# Antibody Fv edits at a helix-and-loop site of a Shinella kummerowiae protein

The site on the DUF4180 domain-containing protein from Shinella kummerowiae mixes exposed aromatic rings with amides and charges of both signs. A binder had to cover the rings without stranding the neighboring polar groups away from water. All structures and changes in binding described here were computed, not measured.

Target sequence: MDWIDMGGTKVLLLPVKGPQITTEADGNDVIGEAFSVEAELIAIPVERLGSSFLRLETRLAGTIFQKFVNYHLRCAIIGDIAPLLEGSKALRDFVRETNKGRSIWFVDDLDGLRAKLAREKA

Starting antibody Fv: VH: EVQLQQSGPELVKPGASVKISCKASGYTSTYYFINWMKQSPEKSLEWIGEIEVDTGETTDNQKFKAKATLTVDKSSSTAYMQLKSLTSEDSAVYYCARTPRVYWGQGTSVTVSS VL: DIVLTQSPASLAVSLGQRATISCRASESVSGDDDHIYQWYQQKPGQPPKVLIYAVSFLASGVPARFSGSGSGTDFSLNIHPVEEDDIAMYFCQQISEKLTTFGGGTKLEIK

Backbone model:
């Protein structure tokens, strides 16, 4: 079980290499892993996302993120999604609004996640 | 390690108010929620609402919105539920519970008698 | 509001056999499988204890003889083999964005 402490926040860091999240059942498996290590936040590298995940018409991201929210599990998507953002105004709007909250974040790297968490605790 | 300690039993008259406390200890994180549940004598469970300890923000079951008020004092890690305008239908055991990691307090018996 | 109907209300099972408890939701929320179903055990004089998160994931310290399954509006808790320590009330729980509800409970006894 790969978790790290980020300034008092227990973070489940999914490995960059591993099964892609392509179904709702894959999201349930991530939730189960988070509970097994008692994580507060799940860090998911963009490499773990299947090609359909951030296509909003599939509703996959929305469904999985809502499950995280319902369980009060926080989530950060780690990595560069600029190419996807350039191709979708709906995705740009979604990421911008979601980043205003504290439940689901899109950040470039782990240092960015650490910085957001540190700013929140100040 | 993780503990939720609730205040003791309450015996009160109709029309009165009661404030139940739920003190959390053994936590390393400040990101959690305290949920409140009512368990009637016939064992049915009802969710009253929850409060985020860090912000004081609540999500309330509309059925209980006029009956219960949830608050938190994060400096003492203590959540409170105030029940007002008590009637015999409010006689129950009330639980607090932490989420997302689920731990329940021991329960607080409230008896409303005329 | 989502109503959870548990069945049976009471169940008597011989030691070593299988107990199955059903939980049915009155409706599925449109366009989502984001409802979360959990199972709890409550022994006499004790608060409830979570057995299963997210339909099928055992909570820490729960024996493997407990299992959960289901989808849509139909969910079940299985106990196999049933042991004397399993005498308790069992509740299903639904969690959604705005509301959490519980089933009416199932009393498990050993016959």
């Amino acid at each position: 079980m790969d978790w790290i402490d980020m300034g008092g926040t227990k973070v489940l860091l999914l490995p960059v290499k591993g099964p892609q999240i392509t179904t709702e059942a894959d999201g349930n498996d991530v939730i189960g892993e988070a509970f097994s290590v008692e994580a507060e936040l799940i860090a998911i590298p963009v490499e773990r996302l299947g090609s359909s995940f951030l296509r909003l018409e599939t509703r996959l991201a929305g469904t999985i993120f809502q499950k995280f929210v319902n369980y009060h599990l926080r989530c950060a998507i780690i990595g560069d999604i600029a190419p996807l953002l350039e191709g979708s105004k709906a995705l740009r709007d979604f990421v911008r609004e979601t980043n205003k909250g504290r439940s689901i974040w899109f950040v470039d790297d782990l240092d960015g996640l650490r910085a957001k968490l540190a700013r929140e605790k100040a | 390690e993780v503990q939720l300690q609730q205040s003791g039993p309450e015996l009160v008259k109709p029309g009165a108010s009661v404030k139940i406390s739920c003190k959390a200890s053994g936590y390393t994180s400040t990101y959690y929620f305290i949920n409140w549940m009512k368990q009637s004598p016939e064992k049915s469970l009802e969710w009253i609402g929850e409060i985020e300890v860090d912000t004081g923000e609540t999500t309330d079951n509309q059925k209980f919105k006029a009956k219960a008020t949830l608050t938190v004092d994060k400096s003492s890690s203590t959540a409170y539920m105030q029940l007002k305008s008590l009637t015999s239908e409010d006689s129950a055991v009330y639980y607090c519970a932490r989420t997302p990691r689920v731990y329940w307090g021991q329960g607080t018996s409230v008896t409303v008698s005329s | 509001d989502i109503v959870l109907t548990q069945s049976p209300a009471s169940l008597a099972v011989s030691l070593g056999q299988r107990a199955t408890i059903s939980c049915r939701a009155s409706e599925s929320v449109s366009g989502d499988d984001d409802h979360i179903y959990q199972w709890y055990q409550q022994k006499p004089g004790q608060p409830p204890k979570v057995l299963i998160y997210a339909v099928s994931f055992l909570a820490s310290g729960v024996p493997a003889r407990f299992s959960g399954s289901g989808s849509g509006t139909d969910f079940s808790l299985n106990i196999h083999p049933v042991e004397e320590d399993d005498i308790a009330m069992y509740f299903c729980q639904q969690i959604s964005e705005k509301l959490t509800t519980f089933g009416g409970g199932t009393k498990l006894e050993i016959k």

Residues were numbered sequentially along each chain, not by an antibody scheme. Initially, the light chain lay against target helices bearing Asn28, Phe35, Lys67, Asn70 and Tyr71. The heavy chain also reached Phe35 and covered the target's loop residues Glu38, Glu40 and His72. Each step edited the running best, beginning with this design.

## 1. Heavy-chain 33 and light-chain 96

Heavy-chain Phe33→Gly with light-chain Ser96→Met was predicted to reduce affinity greatly, and both were discarded. Phe33 in CDR-H1 had rested against target His72, whereas Ser96 in CDR-L3 only grazed target Asn70. The variant could not be placed reliably. Losing the ring beside His72 was a plausible cause, although the edits were not separated.

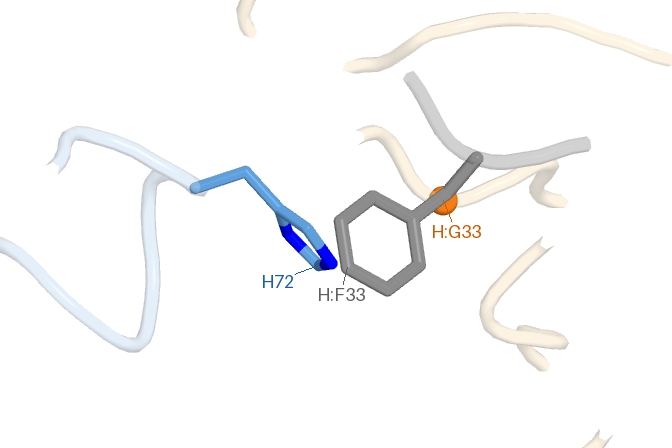
Heavy-chain Phe33→Gly beside target His72, with the old side chain gray, the new one orange and target residues blue. The close-ups each come from a single predicted structure, whose polar contacts are dashed; a bond that most other predictions lack is treated as absent in the text.

## 2. Heavy-chain 103 and light-chain 31 and 53

Relative to the running best, heavy-chain Tyr103→His with light-chain Gly31→Leu and Tyr53→Asp seemed to disfavor the modelled complex, and none was kept. Positions 103 and 31 made no lasting contact before or after. Framework position 53 still met target Phe35, but with a carboxylate, generally a poor partner for a phenyl ring. Light-chain Glu97 also lost its backbone hydrogen bond to target Asn70.

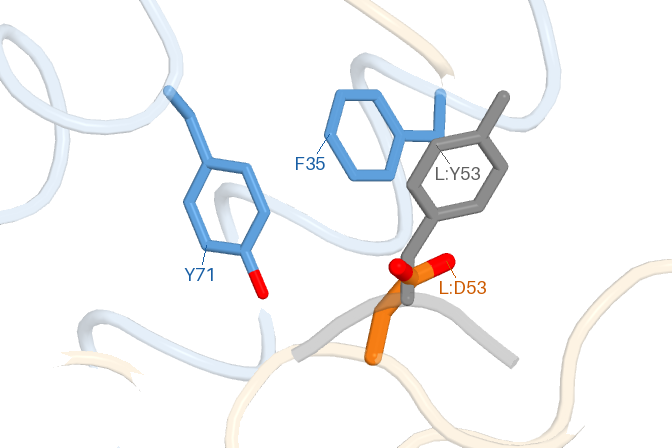
Light-chain Tyr53→Asp with target Phe35 and Tyr71.

## 3. Heavy-chain 31

The sequence containing heavy-chain Tyr31→Leu was predicted to bind far more loosely and was set aside. This CDR-H1 tyrosine had lain against target Glu40 and Arg74; with leucine, no dependable binding arrangement emerged. The single edit suggested that hydrophobic bulk could not replace a flat ring and hydroxyl beside these charged residues.

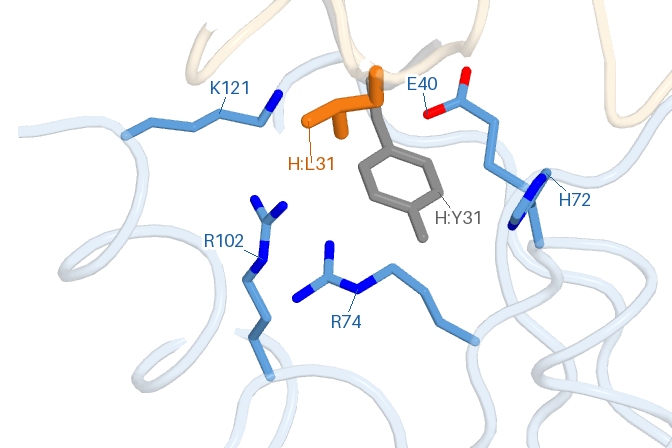
Heavy-chain Tyr31→Leu with target Glu40, His72 and Arg74.

## 4. Heavy-chain 50, 100 and 101

Heavy-chain Glu50→Leu, Pro100→Leu and Arg101→Asn rendered the binder far less potent in the prediction and were dropped. Glu50 in CDR-H2 had hydrogen-bonded to target His72, which Pro100 in CDR-H3 also touched, while Arg101 lay along target Phe35 and Glu38. The variant's placement was uncertain. A hydrogen-bond partner, a rigid residue and a positive charge vanished together, so no single cause could be assigned.

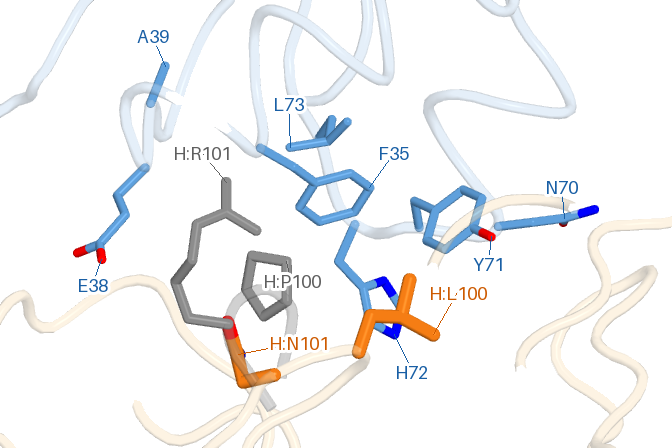
Heavy-chain Pro100→Leu and Arg101→Asn, laid onto the earlier pose, with target Phe35, Glu38 and His72.

## 5. Light-chain 34

The light-chain Asp34→Gly substitution enhanced predicted affinity and entered the running best. This CDR-L1 position gave up contact with target Gln66 but kept its backbone hydrogen bond to Asn70. Light-chain Gly31 and Asp33 gained backbone bonds to target Thr63 and Asn70, respectively, and Asp33 no longer sat near the like-charged target Glu24. Glycine probably let the loop settle against the helix, outweighing lost heavy-chain contacts with target Glu40 and Arg102.

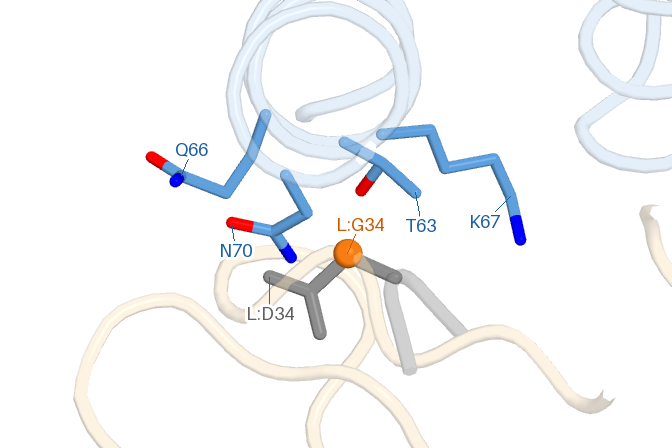
Light-chain Asp34→Gly with target Thr63, Gln66, Lys67 and Asn70.

## 6. Heavy-chain 33 and light-chain 54

Heavy-chain Phe33→Gln with light-chain Ala54→Phe strongly disfavored complex formation in the model, and neither was retained. Gln33 still touched target His72, though without an aromatic face. In CDR-L2, Phe54 contacted target Asn28 and Tyr71 but lacked alanine's backbone hydrogen bond to Tyr71. Light-chain His35 also lost its bond to target Lys67, consistent with crowding by the new ring.

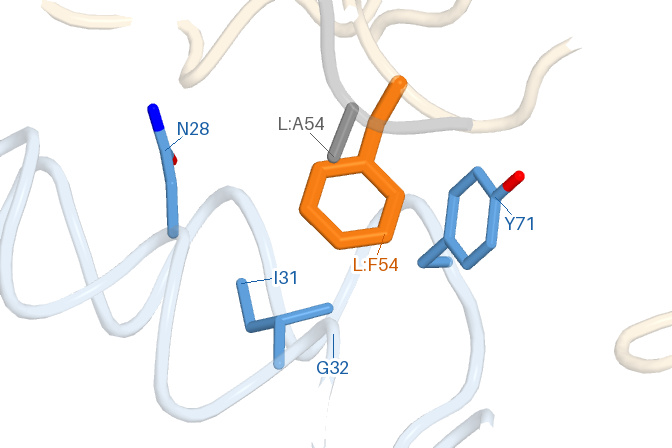
Light-chain Ala54→Phe with target Asn28, Ile31, Gly32 and Tyr71.

## 7. Light-chain 55 and 95

The sequence containing light-chain Val55→Leu and Ile95→Trp was expected to bind much more loosely and was abandoned. Position 55 remained marginal to target Asn28. In CDR-L3, tryptophan met target Asn70 and Tyr71 as isoleucine had, but light-chain Gly31 and Glu97 lost their backbone bonds to target Thr63 and Asn70. The indole may have been too large for this space.

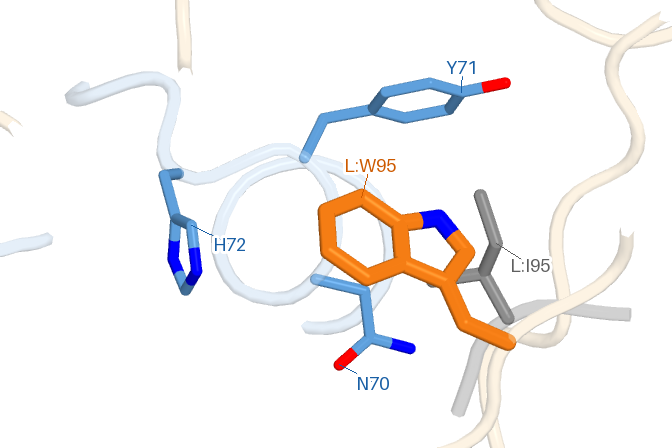
Light-chain Ile95→Trp with target Asn70, Tyr71 and His72.

## 8. Heavy-chain 33 and light-chain 34

Heavy-chain Phe33→Leu with light-chain Gly34→Phe left the binder far less potent by prediction, so the running best stood. Leu33 stayed against target His72, while Phe34 exchanged the backbone bond to target Asn70 for contact with Tyr71. The binder shifted, and heavy-chain Tyr31 lost a hydrogen bond to the target's His72 backbone. Either edit could have unsettled the fit.

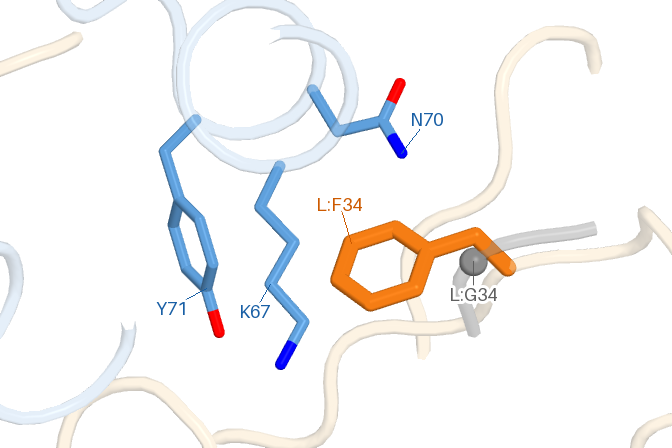
Light-chain Gly34→Phe with target Lys67, Asn70 and Tyr71, the old binder laid onto the new pose.

## 9. Light-chain 33

The light-chain Asp33→Gly substitution was roughly neutral for predicted affinity and was not adopted. The position lost its backbone bond to target Asn70 and merely brushed Thr63, whose bond with light-chain Gly31 also disappeared. These CDR-L1 bonds were apparently dispensable, or were offset by removing a charge.

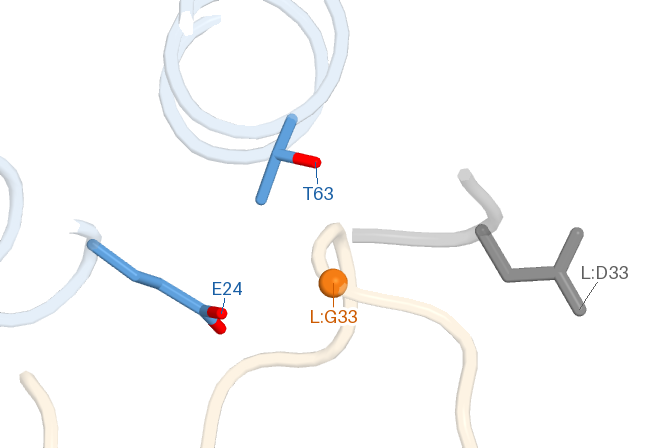
Light-chain Asp33→Gly with target Glu24 and Thr63, the old binder laid onto the new pose.

## 10. Light-chain 32

Relative to the running best, light-chain Asp32→Ser seemed to leave modelled complex formation unaffected and was not carried forward. Aspartate had formed a salt bridge with target Arg59, whereas serine made no persistent contact. Exposed ion pairs often contribute little because water competes for both charges, which may have applied here.

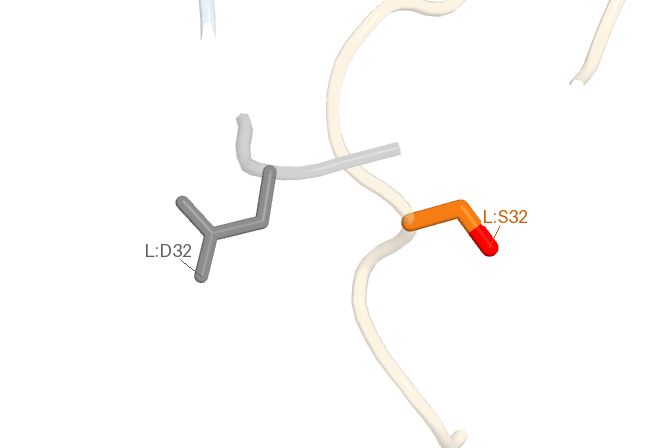
Light-chain Asp32→Ser, the old binder laid onto the new pose, with no target residue close enough to draw.

## 11. Light-chain 32 and 53

The sequence containing light-chain Asp32→Thr and Tyr53→Asn was computed to bind more loosely and was discarded. Thr32 gave up the salt bridge to target Arg59. Tyr53 had by now spanned target Phe35 and Tyr71, but asparagine reached only Phe35. Because the bridge had appeared expendable in step 10, the missing ring was the likelier cause.

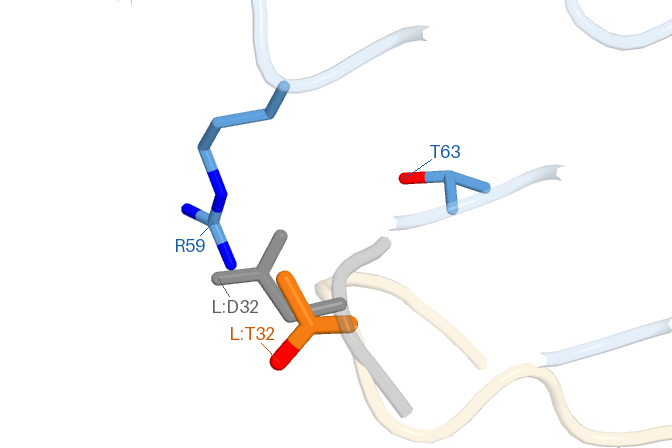
Light-chain Asp32→Thr with target Arg59 and Thr63.

## 12. Heavy-chain 55 and light-chain 53 and 96

Heavy-chain Thr55→Val with light-chain Tyr53→Ile and Ser96→Glu was predicted to make the binder less potent, and none was kept. Positions 55 and 96 stayed peripheral to target Arg102 and Asn70, respectively. Ile53 still touched target Phe35 and Tyr71, although light-chain Ile95 lost contact with Tyr71. Together with steps 2 and 11, this hinted that position 53 needed aromatic character beyond simple hydrophobicity.

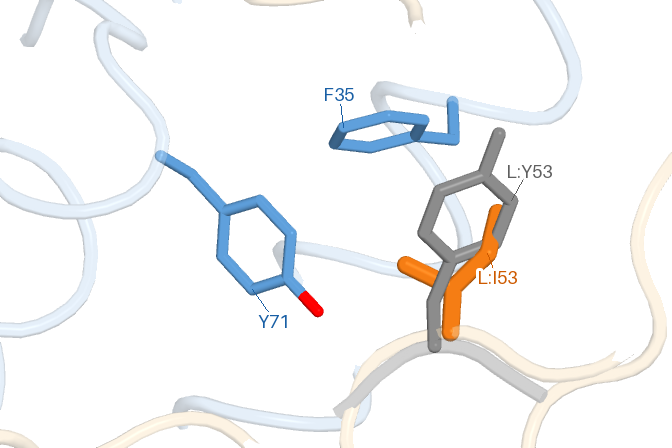
Light-chain Tyr53→Ile with target Phe35 and Tyr71.

## 13. Light-chain 36 and 57

The light-chain Ile36→Val and Phe57→Ile substitutions enhanced predicted affinity, and both joined the running best. Val36 preserved contact with target Lys67 and Tyr71, while CDR-L2 position 57 moved from target Gly32 to Asn28. Heavy-chain Arg98 gained a salt bridge and Tyr103 a hydrogen bond, both with target Glu38, and light-chain Glu97 bonded to target Gln66. The smaller side chains may have allowed both chains to reseat.

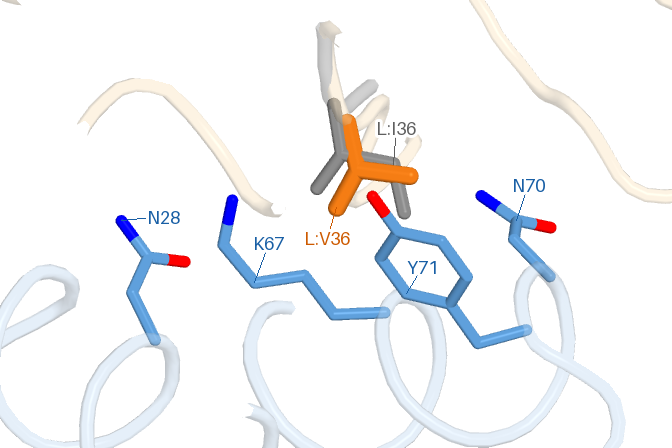
Light-chain Ile36→Val with target Asn28, Lys67, Asn70 and Tyr71.

## 14. Heavy-chain 100 and light-chain 57

Heavy-chain Pro100→Arg with light-chain Ile57→Thr seemed to disfavor the computed complex, and both were dropped. Proline had nestled against target Phe35, His72 and Leu73; arginine added hydrogen bonds to the target backbone at Ala39, Tyr71 and His72. However, heavy-chain Arg101 lost its salt bridge to target Glu38, and Thr57 only skimmed target Asn28 and Gly32. The new bonds apparently did not repay the disruption.

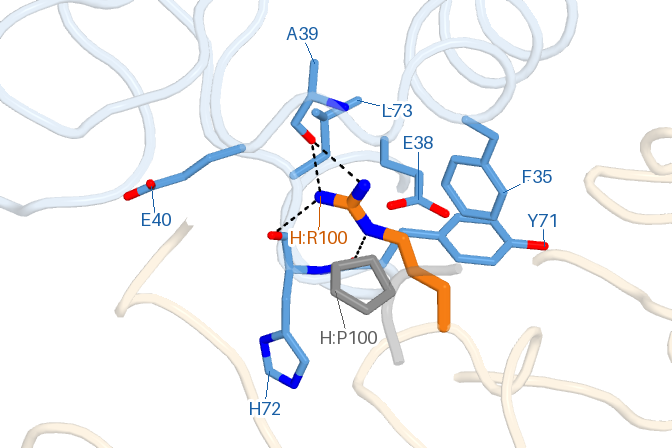
Heavy-chain Pro100→Arg with target Phe35, Glu38, Ala39, Tyr71, His72 and Leu73.

## 15. Heavy-chain 27 and light-chain 33 and 34

The sequence containing heavy-chain Tyr27→His and light-chain Asp33→Ser and Gly34→Phe bound more loosely in the prediction and was set aside. Positions 27 and 33 lost only faint contacts. Phe34 kept the backbone bond to target Asn70 and leaned on Thr63 and Gln66, but light-chain His35 lost its bond to target Lys67. As in step 8, bulk at position 34 may have displaced the loop.

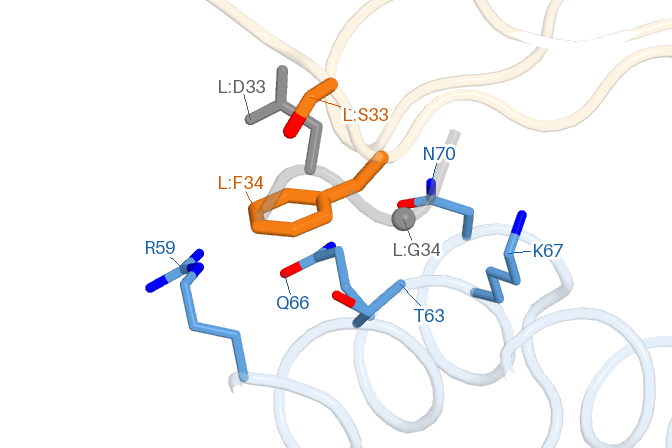
Light-chain Gly34→Phe and Asp33→Ser with target Thr63, Gln66, Lys67 and Asn70.

## 16. Light-chain 32, 33 and 36

Light-chain Asp32→Ser, Asp33→Ser and Val36→Ile left the binder about equally potent by prediction and were not adopted. The serines, like the aspartates, made only glancing contacts, and Ile36 met target Lys67 and Tyr71 as valine had. Tolerance of this reversal suggested that position 57 mattered more in step 13, though neither edit was tested alone.

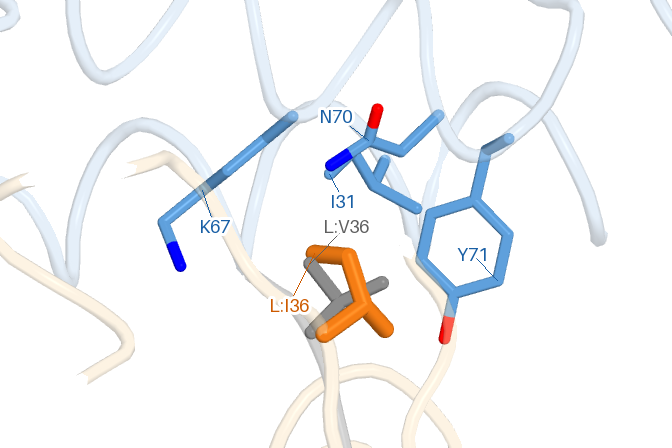
Light-chain Val36→Ile with target Ile31, Lys67, Asn70 and Tyr71.

## 17. Heavy-chain 103 and light-chain 33 and 55

The combination of heavy-chain Tyr103→Val with light-chain Asp33→Gly and Val55→Thr enhanced predicted affinity and became the running best. Val103 gave up the hydrogen bond to target Glu38, Gly33 and Thr55 remained at the fringes of target Gln66 and Asn28, and light-chain Ile95 lost contact with target Asn70. These contacts did not explain the gain, and Asp33→Gly alone had been neutral in an earlier background.

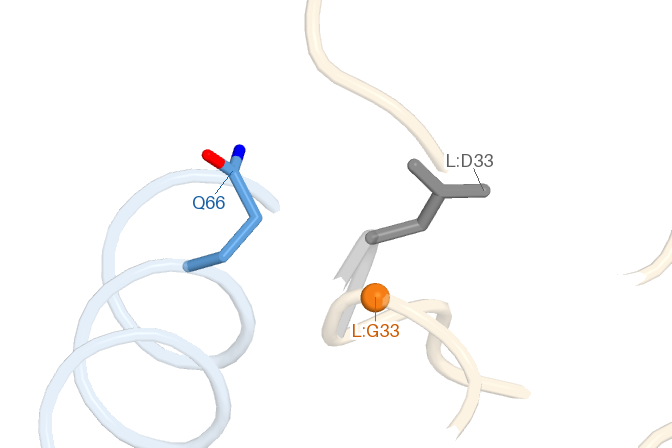
Light-chain Asp33→Gly with target Gln66.

## The resulting design

The best design overall came from step 17. It carried heavy-chain Tyr103→Val and light-chain Asp33→Gly, Asp34→Gly, Ile36→Val, Val55→Thr and Phe57→Ile. It was predicted to bind far better than the start, with a confidently modelled interface.

Final sequence: VH: EVQLQQSGPELVKPGASVKISCKASGYTSTYYFINWMKQSPEKSLEWIGEIEVDTGETTDNQKFKAKATLTVDKSSSTAYMQLKSLTSEDSAVYYCARTPRVVWGQGTSVTVSS VL: DIVLTQSPASLAVSLGQRATISCRASESVSGDGGHVYQWYQQKPGQPPKVLIYATSILASGVPARFSGSGSGTDFSLNIHPVEEDDIAMYFCQQISEKLTTFGGGTKLEIK

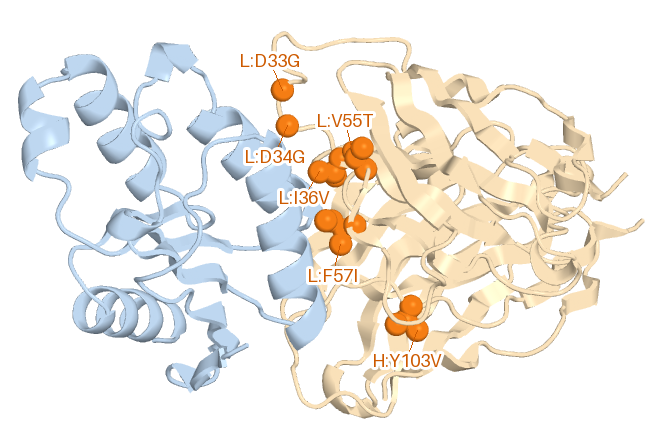
The whole final complex, with the target pale blue, the binder pale orange and side chains differing from the start as orange spheres.

## What the predictions favored at this site

On the heavy chain, the predictions favored enclosing target His72 with aromatic Phe33, hydrogen-bonding Glu50 and compact Pro100. Tyr31 bonded to the His72 backbone and lay against target Glu40, while Arg98 and Arg101 supplied positive charge for target Glu38. Among these positions, only Tyr31 was tested alone.

On the light chain, they favored glycine at 34, in a loop whose backbone bonded to target Lys67 and Asn70. Target Tyr71 was met by hydrogen-bonding Gln38, small Ala54 and branched aliphatic residues at 36 and 95. Tyr53 covered target Phe35, Ile57 lay against Asn28, and Glu97 made a backbone bond to Asn70. The acidic side chains at 32 and 33 appeared optional.

Designs fared worse in the predictions when they lost the rings at heavy-chain 31 or 33 or light-chain 53, replaced heavy-chain Pro100, or gained large aromatics at light-chain 34, 54 or 95. Most of that evidence came from combined edits, but it pointed toward keeping these rings and avoiding bulk where the binder's backbone approached the target.